# Mutating an antibody Fv against a DNA polymerase beta subunit

The surface this antibody covered was mostly helix, with charged and oily side chains lying side by side, bordered by a stretch of strand and some loops. It belonged to a protein annotated as a DNA polymerase beta subunit from Thioalkalivibrio nitratireducens. The structures were all computed rather than measured, and so was every verdict on whether binding rose, fell or held steady.

Target sequence: MRNASTIDPHTRSALAAFEPLVRKRYGAHFAGMVLFGSRARGDHRPDSDADVAIFIDATDDPIREQMDIAEDAYQVFLDTGVLIQPWVFTGRPDAPCASPAEGLLNAVEEEGLLF

Starting heavy and light variable domains: VH: QVQLVQSGAEVKKPGSSVKVSCKASGYSLTFHPMHWVRQAPGQGLEWIGYISAFYEAEEYNQKFKDKATITADESTNTAYMELSSLRSEDTAVYYCARGGSSFHYWGQGTLVTVSS VL: DIQMTQSPSTLSASVGDRVTITCSASSSVRYLHWYQQKPGKAPKLLIYTASNLASGVPARFSGSGSGTEFTLTISSLQPDDFATYYCHQTDGTPWTFGQGTKVEVK

Predicted starting complex, target first:
Amino acid sequence: MRNASTIDPHTRSALAAFEPLVRKRYGAHFAGMVLFGSRARGDHRPDSDADVAIFIDATDDPIREQMDIAEDAYQVFLDTGVLIQPWVFTGRPDAPCASPAEGLLNAVEEEGLLF
Amino acid sequence: QVQLVQSGAEVKKPGSSVKVSCKASGYSLTFHPMHWVRQAPGQGLEWIGYISAFYEAEEYNQKFKDKATITADESTNTAYMELSSLRSEDTAVYYCARGGSSFHYWGQGTLVTVSS
Amino acid sequence: DIQMTQSPSTLSASVGDRVTITCSASSSVRYLHWYQQKPGKAPKLLIYTASNLASGVPARFSGSGSGTEFTLTISSLQPDDFATYYCHQTDGTPWTFGQGTKVEVK
């Protein structure tokens, strides 16, 4: 997994706004945040979403976690103009737990930029 | 821009069913749960349930579990809610809504009238 | 189910008044939102997560509270603010709305 230092400034600004909100929400349960998709590859359009995988150590309800963190993503959109598409997974970025979204986890592994 | 456009008003007889559509544009409905909310004439708001196409899962308010069926068609970016065994008390405006836990985007509403 | 009780149910006010609407939850909730609804229109999000102002909402609206007690305040009521207001909890399933508070001309 690559470092995020090479992504475009617009995407970096959005992620810089988003990461503190994610850390506040999950505290010690936060295990990592990974940009993937077109903004990680560098082939995005200006209006492309920023796909962000959020890893937490455990949850009984990942759909609920996604709905809750989407409020923070909306705040980032108001502040930066970049819409973050959050995805909640359990485990760590280097050792994710099984997920119904295994195809997305493969994309995270192949093209992800760790924060 | 995110927009939710619902199907038009319906007039139905008791005992029949109705399927209300909600077409999303400006985003993929795969990645955001779609909620349904009803409002009977002159009454407040009631949450019916949601579908998450990403997780292939639905959750319903128990009050509506045997009344409503929520589905999604990712190929047309459209969510649906079917109401079965319609009764006069099912007369209401039905809204689709998108958001995290709060509803930042709403459809315009679909009036379903059930009368003999 | 978490019951949401709004107070008052109806409120008569004049332009310029400070309006306060309260929402009490039957148990503690982490996520409370406020909506405005005018006749024939979809609800409009005003405040999300107790105190965050939604896009395009005038600064005269504010929200506060935590746990079981929440407040929506309109600092100086305007003609456009005569409407019905709903609180909405999204912490426990089923998600529930308050019964509504109608703000009408005195």

Numbering runs sequentially along each chain, not by an antibody scheme. Residues marked heavy or light belong to the binder. In each round, a script made a mutation in the best design so far, called the reference, and the variant was compared with it.

## Round 1: heavy p.Ser52Phe

Heavy p.Ser52Phe greatly strengthened predicted binding. In CDR-H2, the small serine had rested against target Ile63. Phenylalanine kept that contact and also reached target Gln66, while nearby heavy Tyr50 lost touch with Ile63. A broad ring can cover much more of a helix than serine can, which probably explained the gain. This variant became the reference.

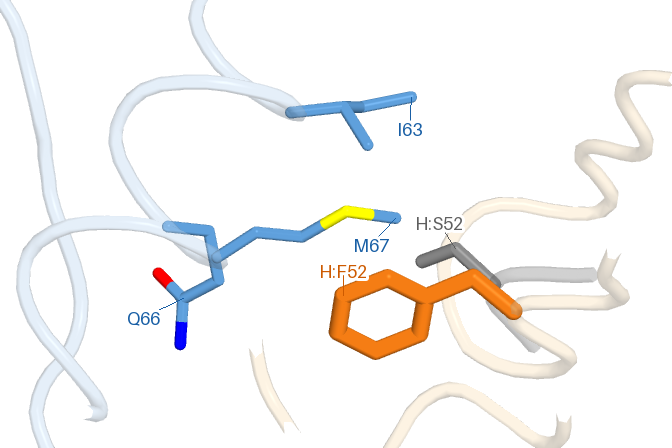
Heavy p.Ser52Phe beside target Ile63, Gln66 and Met67, with the old side chain gray, the new one orange and target residues blue, as in all the close-ups. Here and below, any dashes link polar atoms that lie close in one sampled model; a bond that most other predictions lack is treated as absent in the text.

## Round 2: heavy p.Tyr55Phe

The heavy p.Tyr55Phe variant was predicted to bind about as tightly as the reference. With or without its hydroxyl, this CDR-H2 ring lay against target Ile63 and Gln66. Elsewhere, light Tyr31 picked up a contact with target Arg64. The ring seemed sufficient in this setting, but the swap offered no advantage and tyrosine stayed.

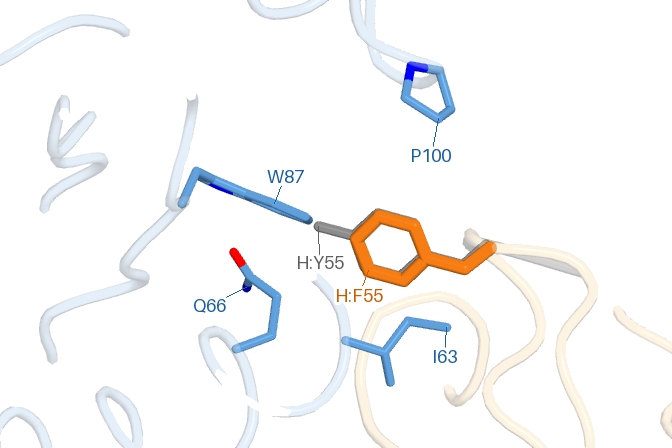
Heavy p.Tyr55Phe with target Ile63, Gln66, Trp87 and Pro100.

## Round 3: light p.Thr90Ile

In the calculations, light p.Thr90Ile appeared to compromise binding. This CDR-L3 residue hydrogen-bonded to target Arg64 through its backbone, and isoleucine did the same. However, neighboring light Asp91 lost its own backbone bond to Arg64, and light Tyr48 parted from target Leu78, although heavy Tyr55 gained target Pro100. The larger, nonpolar side chain may have nudged the loop out of position. Threonine was kept.

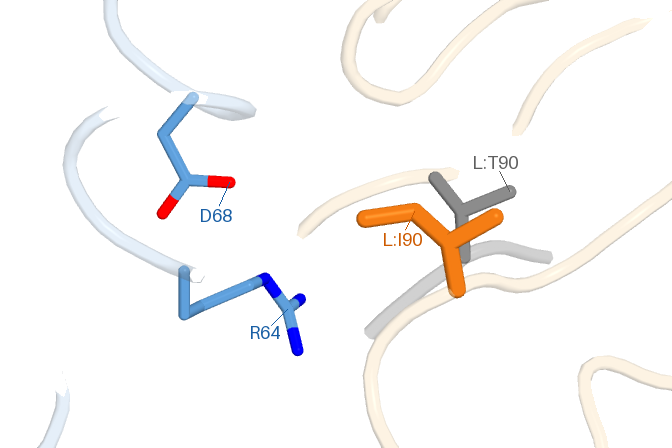
Heavy and light chain context aside, this close-up shows light p.Thr90Ile with target Arg64 and Asp68.

## Round 4: light p.Leu53Tyr

Put simply, light p.Leu53Tyr was expected to leave the binder sticking just as before. The CDR-L2 leucine only grazed target Leu78, and tyrosine did no more. The position was probably too far out on the rim for a bigger side chain to matter, and the reference stood.

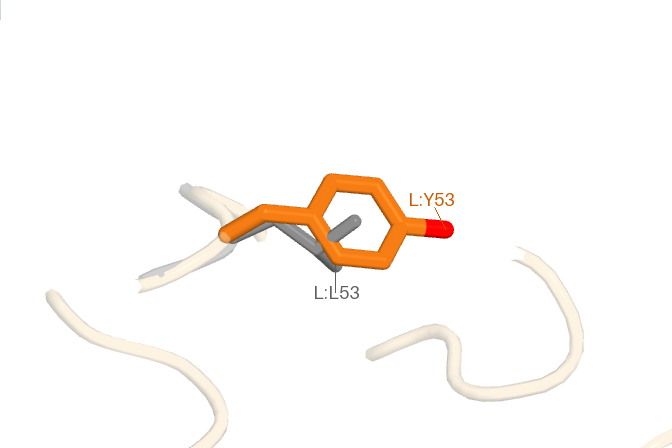
Light p.Leu53Tyr, with no target residue near enough to be drawn.

## Round 5: heavy p.Gly100Leu

Heavy p.Gly100Leu sharply weakened predicted binding. The glycine in CDR-H3 had sat just within reach of target Met67, Ala70 and Glu71. With leucine there, the complex could not be modelled reliably, so there were no new contacts to interpret. One plausible reading was that a long, branched side chain did not fit between the loop and the helix. The mutation was dropped.

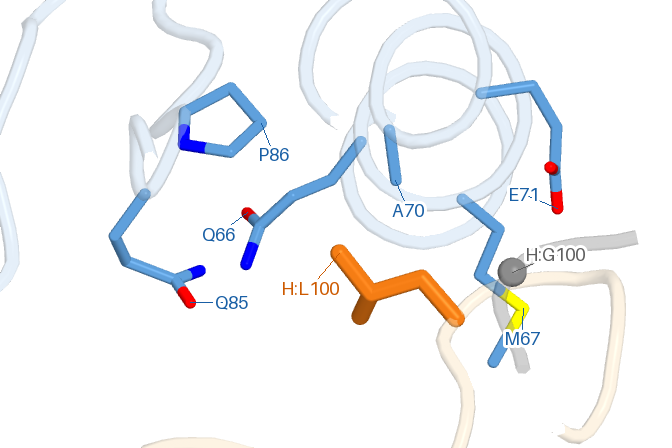
Heavy p.Gly100Leu among target Gln66, Met67, Ala70, Glu71, Gln85 and Pro86.

## Round 6: light p.Asp91Phe

The light p.Asp91Phe variant came out roughly level with the reference in predicted binding. Aspartate had formed a salt bridge with target Arg64 in the starting design, but in the reference this CDR-L3 position held Arg64 only by a backbone hydrogen bond. Phenylalanine preserved that bond, which may be why so drastic a swap was tolerated.

Elsewhere, light Tyr31 lost a hydrogen bond to target Asp68, light Arg30 moved away from the like charge of target Arg64, and heavy Tyr55 met target Pro100. Aspartate remained.

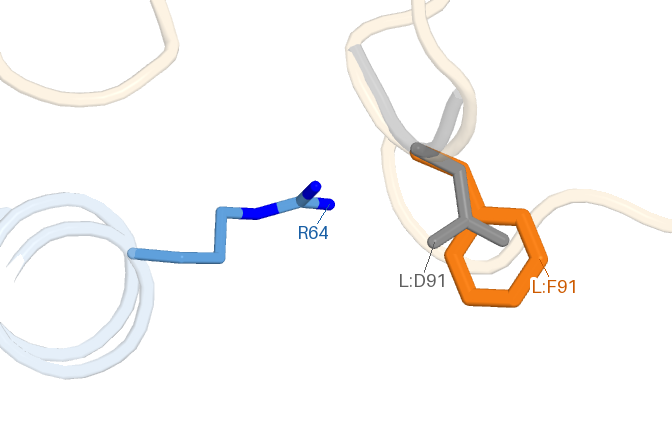
Light p.Asp91Phe next to target Arg64.

## Round 7: heavy p.Phe54Met

Going by the prediction, heavy p.Phe54Met appeared to be neutral. The CDR-H2 phenylalanine had nestled against target Trp87, Ala101 and Leu104. Methionine, also hydrophobic but slimmer, held the first two and missed Leu104. New contacts from heavy Tyr50 to target Ile63, heavy Tyr55 to target Pro100 and light Tyr31 to target Arg64 may have made up the difference. The mutation was not carried forward.

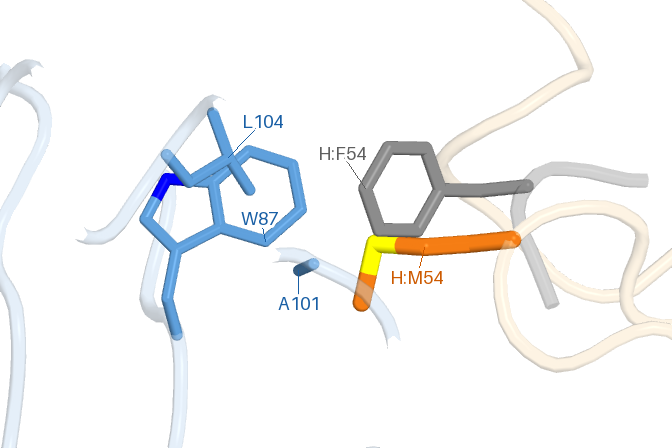
Heavy p.Phe54Met with target Trp87, Ala101 and Leu104.

## Round 8: heavy p.Tyr50Val

In plain terms, heavy p.Tyr50Val made the modelled binder stick far less tightly. The CDR-H2 tyrosine had leaned on target Met67, and the valine variant yielded no trustworthy arrangement of the complex. Aromatic rings pair well with methionine, and the much shorter valine may have left a hollow beside it or deprived neighboring loops of support. Tyrosine stayed.

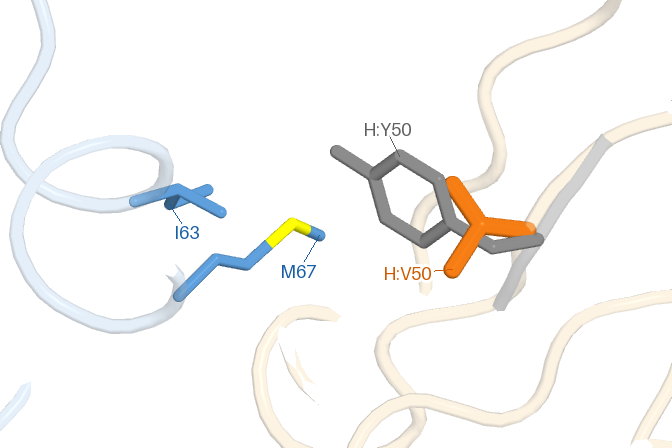
Heavy p.Tyr50Val, laid onto the earlier design's pose, with target Ile63 and Met67.

## Round 9: heavy p.Gly100Pro

Heavy p.Gly100Pro strengthened predicted binding. Where glycine had only skimmed target Met67, Ala70 and Glu71, proline settled against them. Heavy Phe52 traded target Ile63 for Met67, heavy Tyr55 gained target Trp87 and Pro100, and light Arg30 drew away from target Arg64.

Since leucine had fared so badly here, added hydrophobic bulk could not be the whole explanation. Proline's compact ring probably filled a shallow gap without overfilling it, and may also have stiffened CDR-H3 in a useful shape. The variant became the new reference.

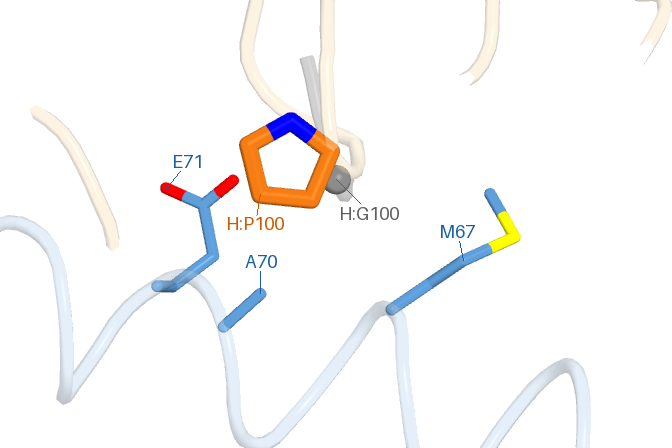
Heavy p.Gly100Pro facing target Met67, Ala70 and Glu71.

## Round 10: heavy p.Tyr105Asn

The heavy p.Tyr105Asn variant was predicted to bind less tightly than the reference. This CDR-H3 tyrosine had merely brushed target Tyr74, and asparagine made no lasting contact with the target. Light Tyr31 lost its hydrogen bond to target Asp68, while heavy Phe52 regained target Ile63 and heavy Tyr55 touched and hydrogen-bonded to target Gln66. These mixed shifts did not clearly explain the decline, though the ring may have helped brace its loop. Tyrosine was retained.

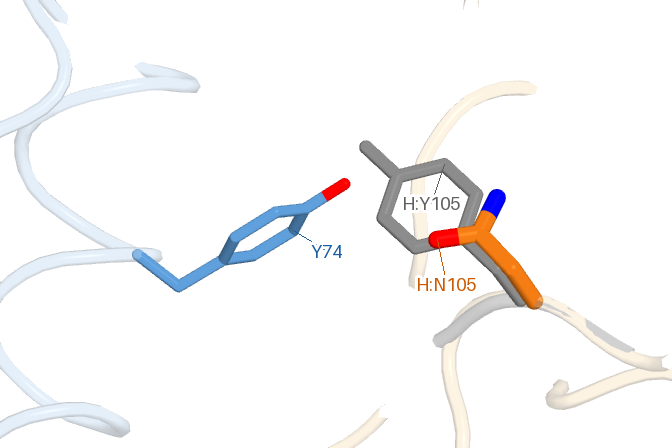
Heavy p.Tyr105Asn near target Tyr74.

## Round 11: heavy p.Phe31Lys

As computed, heavy p.Phe31Lys seemed to make little difference to binding. The CDR-H1 phenylalanine had rested on target Trp87 and hydrogen-bonded to target Gln85 through its backbone. Lysine kept the backbone bond but exchanged the ring contact for a salt bridge with target Asp49, apparently an even trade. Farther off, heavy Tyr105 gained a hydrogen bond to target Tyr74, while light Tyr48 lost contact with that residue and light Tyr31 lost its bond to target Asp68. The reference was unchanged.

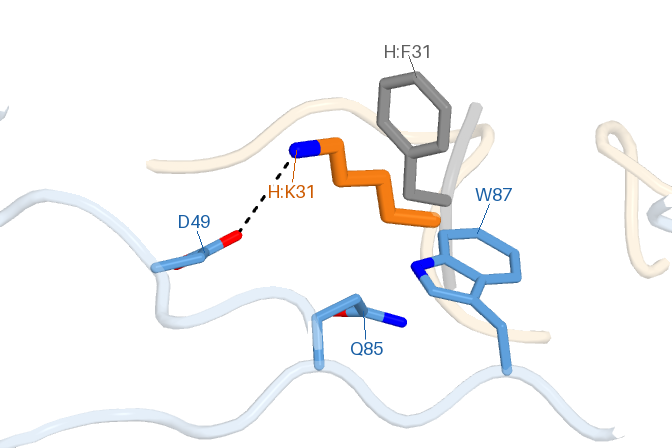
Heavy p.Phe31Lys with target Asp49, Gln85 and Trp87.

## Round 12: heavy p.Phe31Trp

With heavy p.Phe31Trp, the binder was expected to stick about as well as before. Tryptophan reproduced both the backbone bond to target Gln85 and the contact with target Trp87, and its larger ring found nothing new. Taken with the lysine result, this suggested a permissive position whose constant feature was its backbone bond. Phenylalanine stayed.

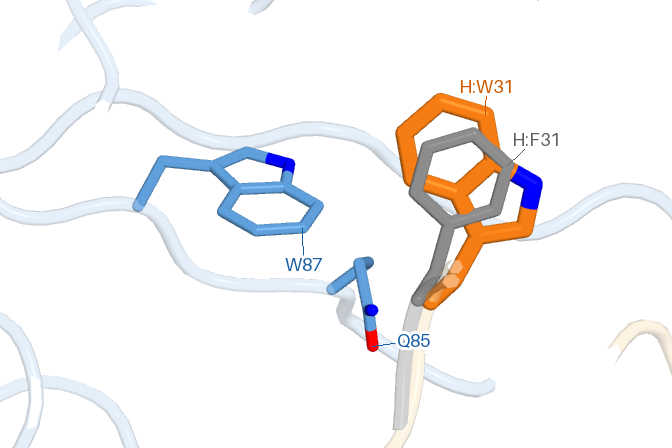
Heavy p.Phe31Trp beside target Gln85 and Trp87.

## Round 13: heavy p.Tyr55Asn

Heavy p.Tyr55Asn greatly weakened predicted binding. By this point the tyrosine spanned target Ile63, Trp87, Pro100 and Ala101, and with asparagine no dependable model of the complex emerged. A short, polar side chain presumably could not cover so wide and hydrophobic a patch. The mutation was discarded.

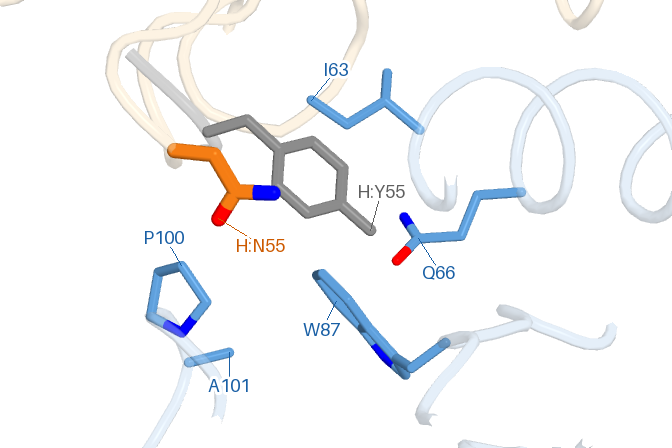
Heavy p.Tyr55Asn among target Ile63, Gln66, Trp87, Pro100 and Ala101.

## Round 14: heavy p.Tyr55Phe

Made on the current reference, the heavy p.Tyr55Phe variant was predicted to bind less tightly. Phenylalanine kept target Ile63, Trp87, Pro100 and Ala101 and added Gln66, while heavy Ser101 gained a hydrogen bond to target Glu71. The contacts therefore did not account for the loss.

The same swap had been neutral in round 2, before heavy Pro100 arrived. The hydroxyl may have mattered more once the ring had shifted, a reminder that a result on one background need not hold on another. Tyrosine stayed again.

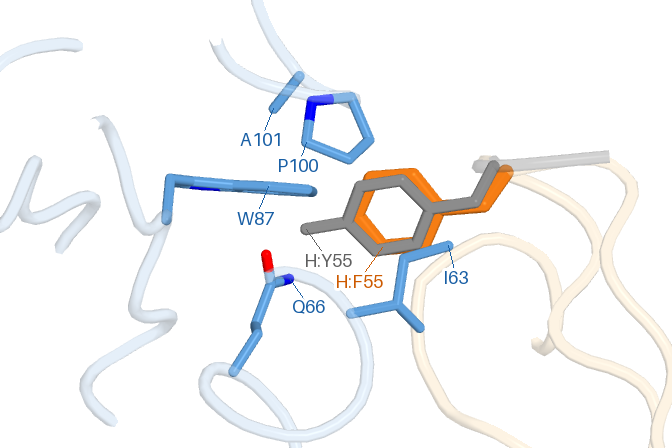
Heavy p.Tyr55Phe with target Ile63, Gln66, Trp87, Pro100 and Ala101.

## Round 15: light p.Asn52Tyr

In the model, light p.Asn52Tyr appeared neutral for binding. The CDR-L2 asparagine had hardly reached target Gln75, whereas tyrosine lay against it. Meanwhile, light Tyr31 lost its hydrogen bond to target Asp68. Covering a polar residue at the rim may have been worth little, or the two changes may have cancelled. Asparagine was kept.

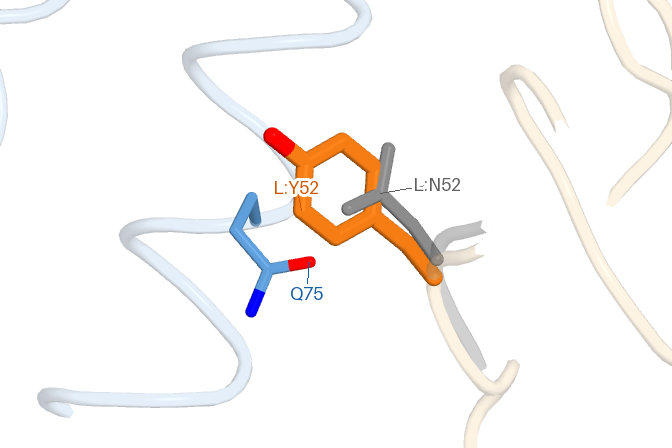
Light p.Asn52Tyr next to target Gln75.

## Round 16: heavy p.Ser101Leu

Put simply, heavy p.Ser101Leu made the binder stick more tightly in the prediction. The CDR-H3 serine had offered a backbone hydrogen bond to target Glu71. Leucine preserved it and laid its side chain against target Arg64, Met67 and Glu71. Arginine and glutamate have nonpolar stems beneath their charged tips, and together with the methionine these probably made a good bed for leucine.

Light Arg30 also formed a salt bridge with target Asp68, though it came close to the like charges of target Arg25 and Arg64. This variant became the reference.

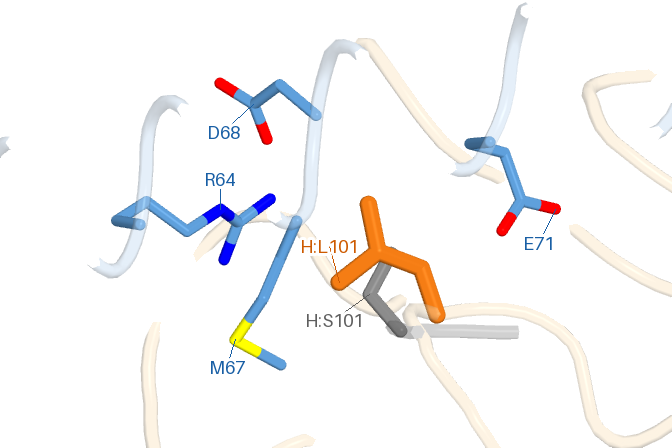
Heavy p.Ser101Leu with target Arg64, Met67, Asp68 and Glu71.

## The resulting design

The best design overall carried heavy p.Ser52Phe, p.Gly100Pro and p.Ser101Leu, with the light chain unchanged. It was predicted to bind far better than the starting design, and its interface was modelled with confidence.

Final sequences: VH: QVQLVQSGAEVKKPGSSVKVSCKASGYSLTFHPMHWVRQAPGQGLEWIGYIFAFYEAEEYNQKFKDKATITADESTNTAYMELSSLRSEDTAVYYCARGPLSFHYWGQGTLVTVSS VL: DIQMTQSPSTLSASVGDRVTITCSASSSVRYLHWYQQKPGKAPKLLIYTASNLASGVPARFSGSGSGTEFTLTISSLQPDDFATYYCHQTDGTPWTFGQGTKVEVK

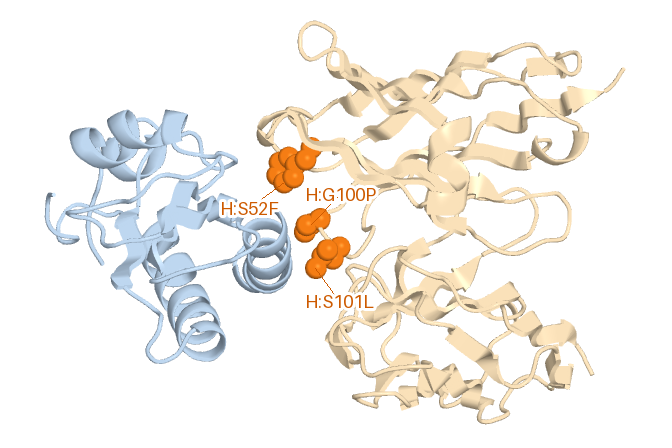
The whole final complex, with the target pale blue, the binder pale orange and the side chains that differ from the start shown as orange spheres.

## What this target wants from a binder

Above all, the predictions favored close, nonpolar coverage of the helix around target Met67. That meant aromatic rings at heavy 50 and 52, a compact proline at heavy 100 and a leucine at heavy 101, with heavy Pro33 and light Trp95 completing the enclosure. On the adjoining patch around target Trp87, they favored tyrosine at heavy 55 and a hydrophobic residue, either phenylalanine or methionine, at heavy 54.

The modelled polar anchors relied largely on the binder's backbone: heavy 101 and 102 to target Glu71, heavy 31 to target Gln85, and light 90 and 91 to target Arg64. Light Tyr31 added side-chain hydrogen bonds to target Arg25 and Asp68. The side chains at heavy 31 and light 91 had room to vary, and larger rings at light 52 and 53 brought no predicted gain.

The predictions argued most strongly against shrinking the rings at heavy 50 or 55 and against leucine at heavy 100. They also disfavored asparagine at heavy 105, isoleucine at light 90 and, once heavy Pro100 was in place, removing the hydroxyl from heavy Tyr55. Added bulk was favored where it replaced a small residue facing the central helix, provided its shape suited the space.